The target is acylphosphatase from Actinomycetes.

Target sequence: MPAPTARPPLVTSRVRALVSGDVQGVGYRWFVRGLAAELGLAGSATNLPDGRVEVVLEGPDDAVAAAVTALTGPGAPGAPRDVDQQTEAPRGDADFRTG

Starting minibinder sequence: SEEPPTPEQERGAAKLTRIIDLAIKALNKGDAKAYEKYKRQYKRAIKREPISEYDRTTLRVTFFKVNQAYEAAQKAKAAAQ

Folding the sequences together gives this model.
């Protein structure tokens, strides 16, 4: 009757997201670092020469999904308009970097 | 599979759940001062309490979503001024 006390293993995912809109020079990379810290994620946020921000997030699958949703969410500075994302194989990153 | 949580870890998870419930109640009342207090309590507890890594992840996602709702409410309030 009672469910087993063992918990399912956490699934790790990695997502690379290209964020378009008014996202450079408005604190967007610092905002993404904050999301990652709140959710326990590794990755990076990097200004690209074309005006986009490249965001990489790695960690537990549900936490990555929540962070990706928040990239255009109500706390996001500036005016993010579009996110072009793709899943990648996890690399085992431990840190979050900005560039 | 993961090991079951110890009784100490169960108590830690329960403490965080209570803090999140209080934050949700403050959010529902529109009491930003109380909400910010419980957010600070949450931030301390999620780092310090002995909880399983499964529960730490689950609680992080739960509070993150609550805080997204709070931020949306604050943004809507600012836009109405």
């Amino acid at each position: 009757m009672p469910a087993p006390t063992a918990r399912p293993p956490l699934v790790t995912s990695r997502v690379r997201a290209l964020v378009s809109g008014d996202v450079q020079g408005v604190g967007y990379r610092w905002f993404v670092r904050g999301l990652a810290a709140e959710l326990g994620l590794a990755g990076s946020a990097t200004n690209l020469p074309d005006g986009r921000v490249e965001v990489v997030l790695e960690g537990p699958d549900d936490a990555v999904a929540a962070a990706v949703t928040a990239l255009t969410g109500p706390g996001a500075p500036g005016a993010p308009r579009d996110v072009d994302q793709q899943t990648e194989a996890p690399r085992g990153d431990a840190d979050f970097r900005t560039g | 599979s993961e090991e079951p949580p110890t009784p100490e870890q169960e108590r830690g998870a329960a403490k965080l759940t209570r803090i999140i419930d209080l934050a949700i109640k403050a959010l529902n009342k529109g009491d930003a001062k109380a909400y910010e207090k419980y957010k600070r309590q949450y931030k301390r507890a999620i780092k310090r309490e002995p909880i399983s890594e499964y529960d730490r992840t689950t609680l992080r996602v739960t509070f993150f979503k609550v805080n997204q709702a709070y931020e949306a409410a604050q943004k809507a309030k600012a836009a109405a001024q």

All structures and binding effects described here are predicted by computation; none was measured in a laboratory.

## Mutant 1: R60P

The starting design is the current lead, and the first mutation is R to P at position 60, in binder helix 3. The arginine rests against target L39.

This mutation is predicted to diminish binding sharply, and the lead is unchanged. No reliable bound structure emerges, so there are no new contacts to inspect. Losing the arginine may be enough to explain the result, although proline also lacks the backbone NH that a helix uses for hydrogen bonding.

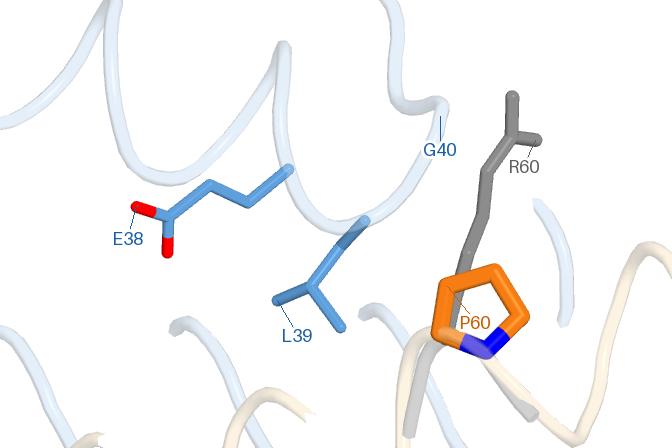
R to P at position 60, overlaid on the earlier design's pose, with the old side chain gray, the new one orange and target E38, L39 and G40 blue. Only one of the repeated predictions is pictured each time, with dashes for its possible hydrogen bonds; a bond that most other predictions lack is treated as absent in the text.

## Mutant 2: R60Y

The mutation R to Y at position 60 replaces the same arginine, beside target L39, with an aromatic residue.

Predicted binding is greatly diminished, so R60 stays. The mutant cannot be placed on the target with confidence. Bulk alone seems insufficient here: a rigid ring reproduces neither the flexible stem of arginine nor its positive tip.

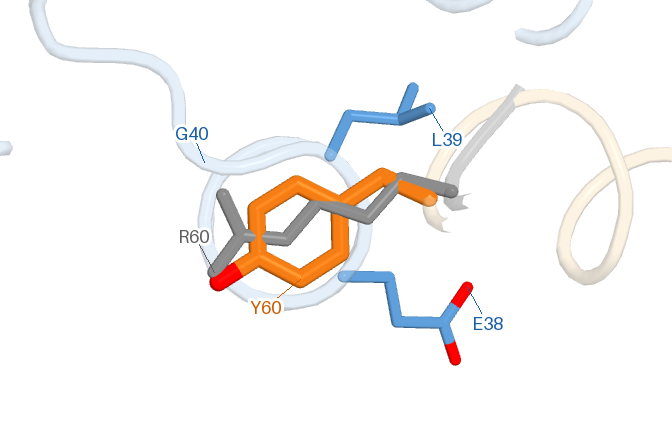
R to Y at position 60, with target E38, L39 and G40.

## Mutant 3: F64Y

Next is F to Y at position 64, one turn along helix 3. The phenylalanine sits among target L35, E38, L39, A66 and A70, a mostly nonpolar patch on the target's helices.

The change is predicted to diminish binding severely and is not kept. The modelled complex is too uncertain to read. Since tyrosine adds only a hydroxyl, the likely inference is that this patch has no room, or no hydrogen-bond partner, for a polar group at the ring's tip.

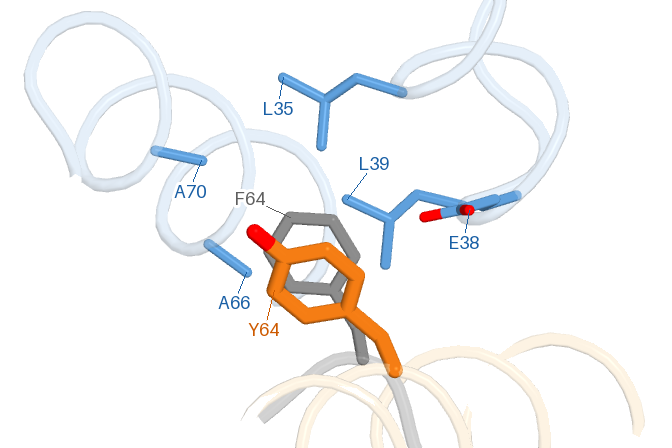
F to Y at position 64, with target L35, E38, L39, A66 and A70.

## Mutant 4: S1N

This mutant carries S to N at position 1, at the start of the binder's N-terminal loop. The serine has no consistent contact with the target.

Binding is predicted to stay about the same, and the current lead stands. N1 grazes target R7, while binder E71 loses its contact with target P74. Exchanging small polar residues at a chain end probably alters little that matters.

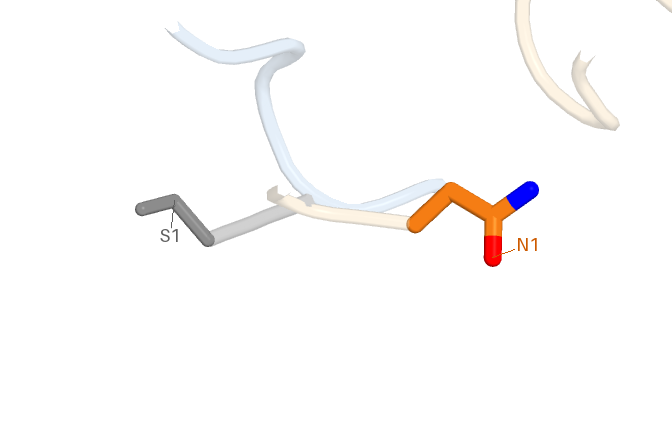
S to N at position 1, with the old binder overlaid on the new pose and no target residue near enough to draw.

## Mutant 5: Y54E

The mutation is Y to E at position 54, in helix 3. The tyrosine lies against R7, P8 and L10 of the target's N-terminal loop.

Predicted binding hardly moves, so Y54 is retained. E54 keeps only the contact with target L10, and binder E71 again slips off target P74. Despite its broad footprint, the aromatic ring appears dispensable in this design.

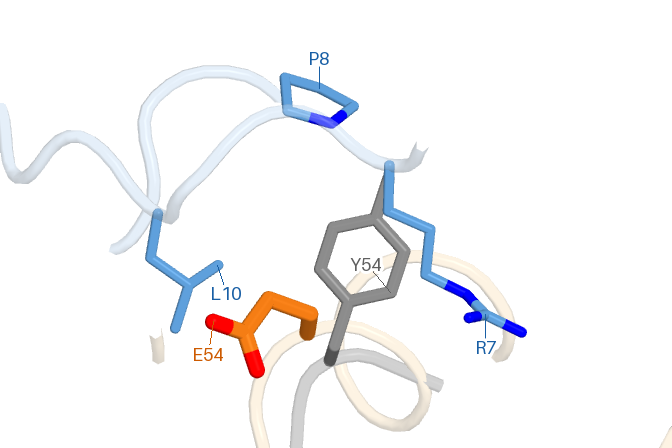
Y to E at position 54, with target R7, P8 and L10.

## Mutant 6: E3G

In the binder's N-terminal loop, E to G at position 3 removes an acidic side chain that makes no lasting contact with the target.

The mutation is predicted to boost binding, and this mutant becomes the current lead. G3 brushes target T5 and R7, and binder E71 no longer sits firmly against target P74. Such light contacts do not explain the gain. Removing the glutamate may help the binder's loop settle alongside the target's.

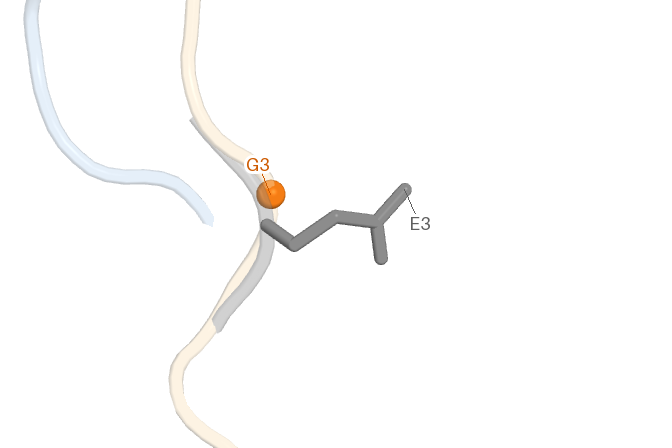
E to G at position 3, with no target residue close enough to show.

## Mutant 7: R60E

With G3 in place, R to E at position 60 reverses a charge. In the current lead, the arginine contacts target L39 and G40.

Binding is predicted to diminish steeply, and the mutant is set aside. No dependable bound arrangement is found. Glutamate may be too short to replace the arginine's contacts, and it could also be repelled by nearby target E38.

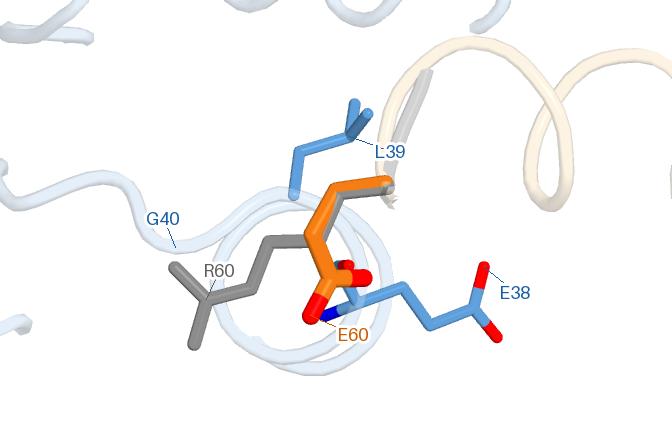
R to E at position 60, overlaid on the earlier design's pose, with target E38, L39 and G40.

## Mutant 8: R60T

The mutation R to T at position 60 puts a small, neutral residue where arginine meets target L39 and G40.

This too is predicted to diminish binding greatly, leaving the lead as it is. Again the binder's placement is uncertain. Proline, tyrosine, glutamate and threonine differ widely yet share an outcome, which suggests that the site depends on arginine's reach, its positive charge or both.

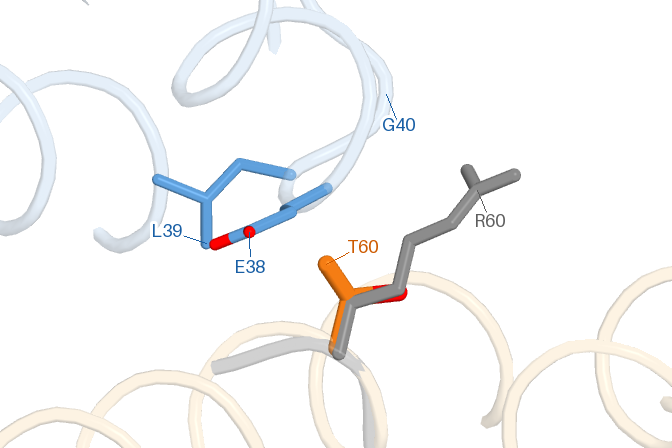
R to T at position 60, overlaid on the earlier design's pose, with target E38, L39 and G40.

## Mutant 9: N67D

Further along helix 3, N to D at position 67 turns an amide into an acid of similar shape. The asparagine has no stable partner on the target.

The prediction is diminished binding, so N67 remains. D67 has no stable partner either, so direct contacts offer no explanation. One possibility is repulsion from target E38, since charges interact without touching.

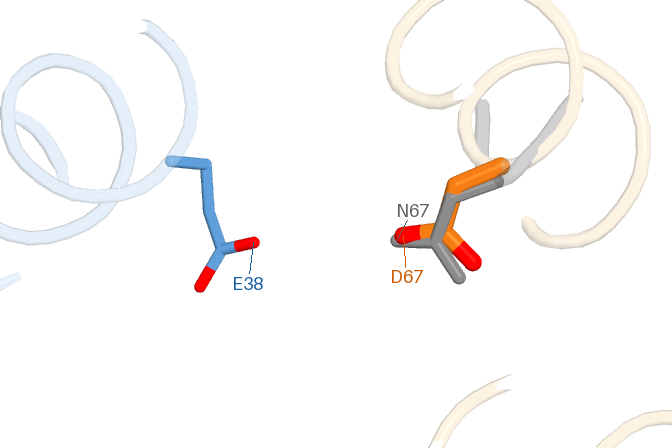
N to D at position 67, with target E38.

## Mutant 10: Y54L

Here Y to L at position 54 substitutes a smaller hydrophobic side chain for the ring lying against target R7, P8 and L10.

No appreciable change in binding is predicted, and the lead keeps its tyrosine. L54 still meets target R7 and P8 but not L10. Elsewhere, binder S52 gains a hydrogen bond to target R7, and binder P4 loses contact with target T5. Together with the glutamate mutant, this suggests a tolerant position.

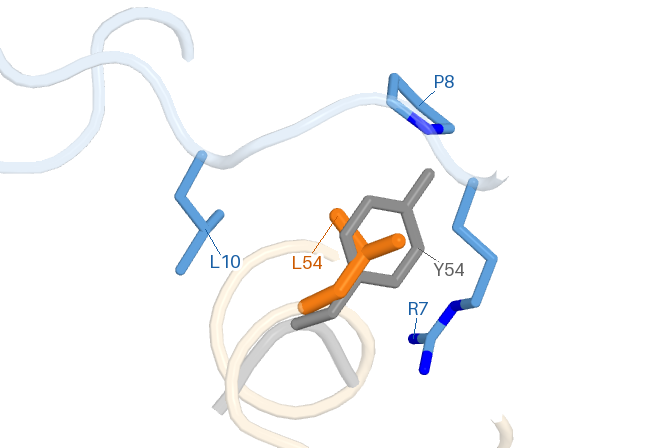
Y to L at position 54, with target R7, P8 and L10.

## Mutant 11: K43R

In binder helix 2, K to R at position 43 exchanges one positive residue for another. The lysine makes no persistent contact with the target.

Arginine is predicted to boost binding, and R43 joins G3 in the current lead. It forms a salt bridge with target E38. The charge is the same, so the gain probably comes from geometry: arginine reaches a little farther, and its flat guanidinium group pairs well with a carboxylate.

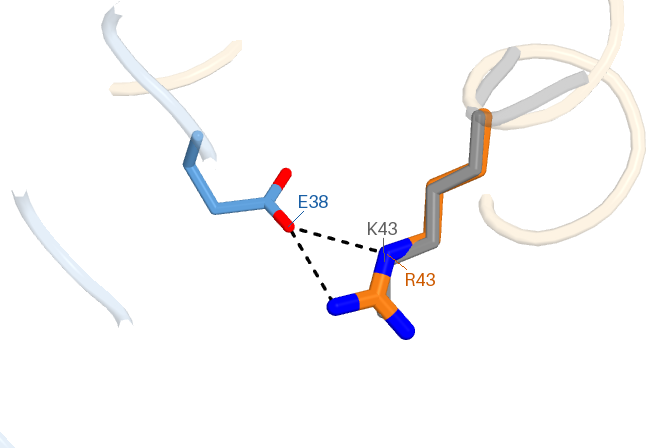
K to R at position 43, with target E38.

## Mutant 12: E53N and E71I

This mutant combines E to N at position 53 with E to I at position 71, both in helix 3. E53 only skims target L10, and E71 only skims target P74.

Together they are predicted to boost binding strongly, and both pass into the current lead. N53 still skims target L10, whereas I71 sits firmly against target P74. Binder P4 also gains a contact with target A6, and binder E10 with target P4.

Isoleucine suits the nonpolar ring of a proline, and shedding negative charge may help near an acidic target surface. Neither mutation is tested alone, however, so the credit belongs to the pair.

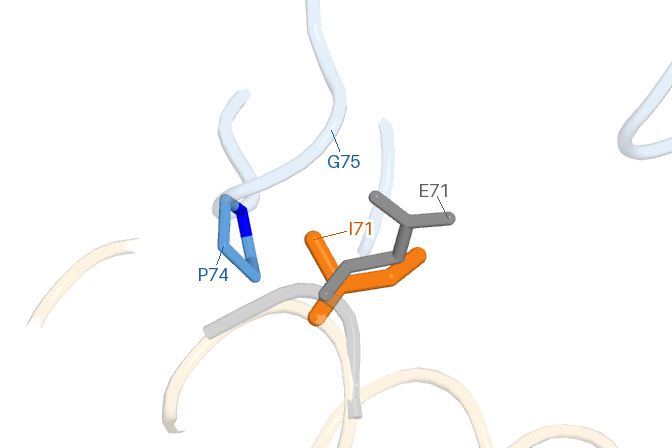
E to I at position 71, with target P74 and G75.

## Mutant 13: G3H

The mutation G to H at position 3 adds a side chain where glycine lightly touches target A6 and R7.

Predicted binding is essentially unchanged, and G3 stays. H3 makes the same faint contacts. Binder E10 gains a salt bridge with target R7, while binder R60 loses its contact with target G40. The earlier gain at this position therefore seems not to require glycine itself.

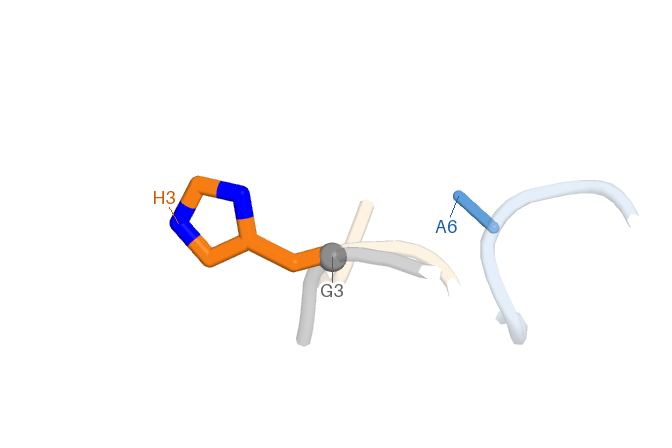
G to H at position 3, with target A6.

## Mutant 14: E2R and Y54E

Here E to R at position 2 accompanies Y to E at position 54. The backbone of binder E2 hydrogen-bonds to the backbone of target R7, and Y54 rests on target R7, P8 and L10.

The pair is predicted to diminish binding, and neither is carried forward. R2 makes no steady contact, and E54 keeps target R7 and L10 but loses P8. Binder S1 also leaves target P9, and binder P4 leaves target T5 and A6.

An arginine at position 2 may be repelled by target R7, peeling the loops apart. The earlier tolerance of E54 fits this reading, but it was seen in a different lead, so the cause is not isolated.

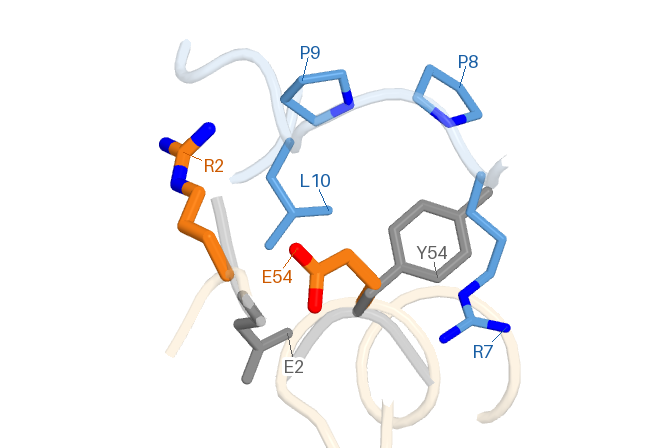
Y to E at position 54 and E to R at position 2, with target R7, P8, P9 and L10.

## Mutant 15: G3P and E10I

This mutant pairs G to P at position 3 with E to I at position 10. Binder G3 grazes target A6 and R7, while binder E10, in helix 1, leans on target P4.

Binding is predicted to hold level, so the current lead is retained. Both new residues keep their predecessors' contacts, although binder S1 loses target P9. Unless the mutations offset each other, position 3 accepts even rigid proline, which argues against flexibility as the source of its earlier gain.

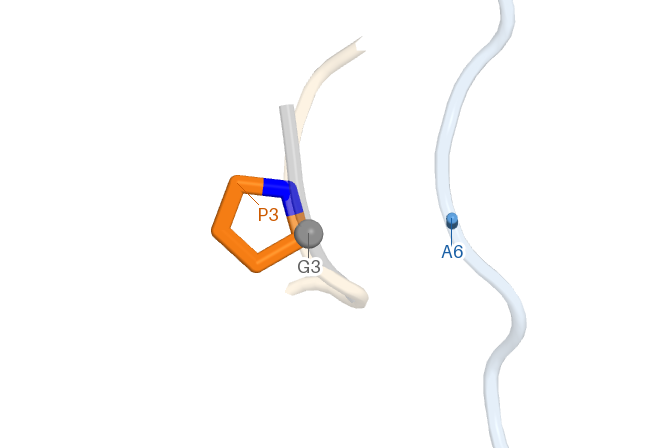
G to P at position 3, with target A6.

## Mutant 16: E10L

The mutation E to L at position 10 changes only the binder glutamate that leans on target P4.

It is predicted neither to boost nor to diminish binding appreciably, and E10 is kept. The leucine contacts target P4 as well. Glutamate, isoleucine and leucine all make this contact, so it probably needs only some side-chain carbon.

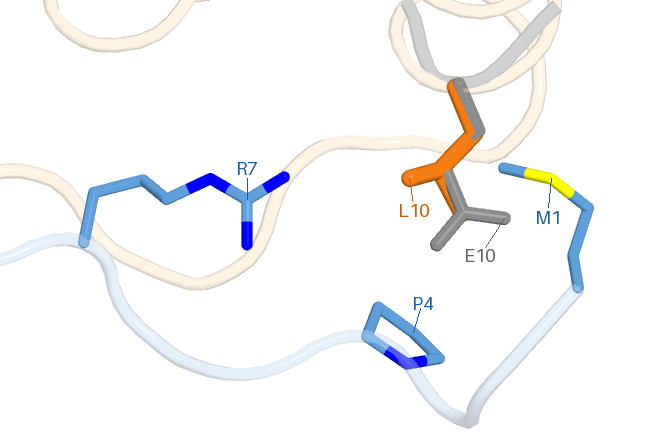
E to L at position 10, with target M1, P4 and R7.

## What the predictions favor

The best design in the series is mutant 12, with far better predicted binding than the start. It carries E to G at position 3, K to R at position 43, E to N at position 53 and E to I at position 71.

Final sequence: SEGPPTPEQERGAAKLTRIIDLAIKALNKGDAKAYEKYKRQYRRAIKREPISNYDRTTLRVTFFKVNQAYIAAQKAKAAAQ

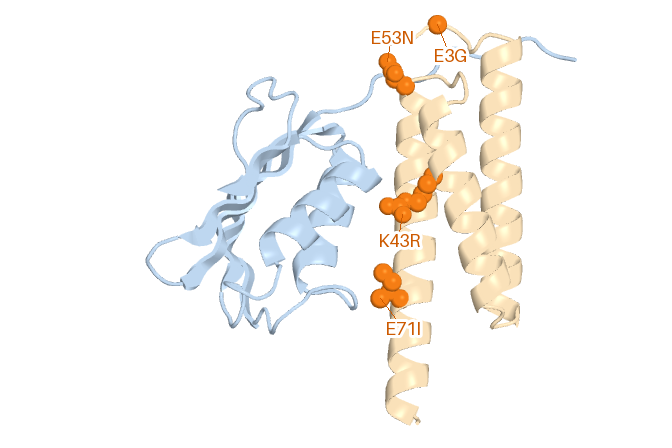
The final complex, with the target pale blue, the binder pale orange and side chains that differ from the start as orange spheres.

Binder helix 3 carries most of the modelled interface, and positions 60 and 64 are the most sensitive of those tested. The predictions favor phenylalanine at 64, against target L35, L39, A66 and A70, and arginine at 60, beside target L39 and G40. Binder I71, A72 and K75 gather around target P74, with the nonpolar I71 favored in combination with the neutral N53. Binder D55 forms a salt bridge with target R7, T57 meets target L10 and P60, and V61 meets target D62 and A63, but the preferences of these positions are untested.

Outside that helix, the predictions favor arginine at position 43, although its salt bridge with target E38 is not among the final model's steady contacts. They also favor a binder N-terminal loop lying along the target's own, with binder E2 hydrogen-bonded through its backbone to target R7 and a residue such as glycine replacing glutamate at position 3. Binder positions 1, 10 and 54 tolerate the single mutations tried.

The predictions argue against replacing R60, adding a hydroxyl to F64, placing an acid at position 67, or combining R2 with E54. Near target E38, they generally prefer a binder with positive rather than negative charge.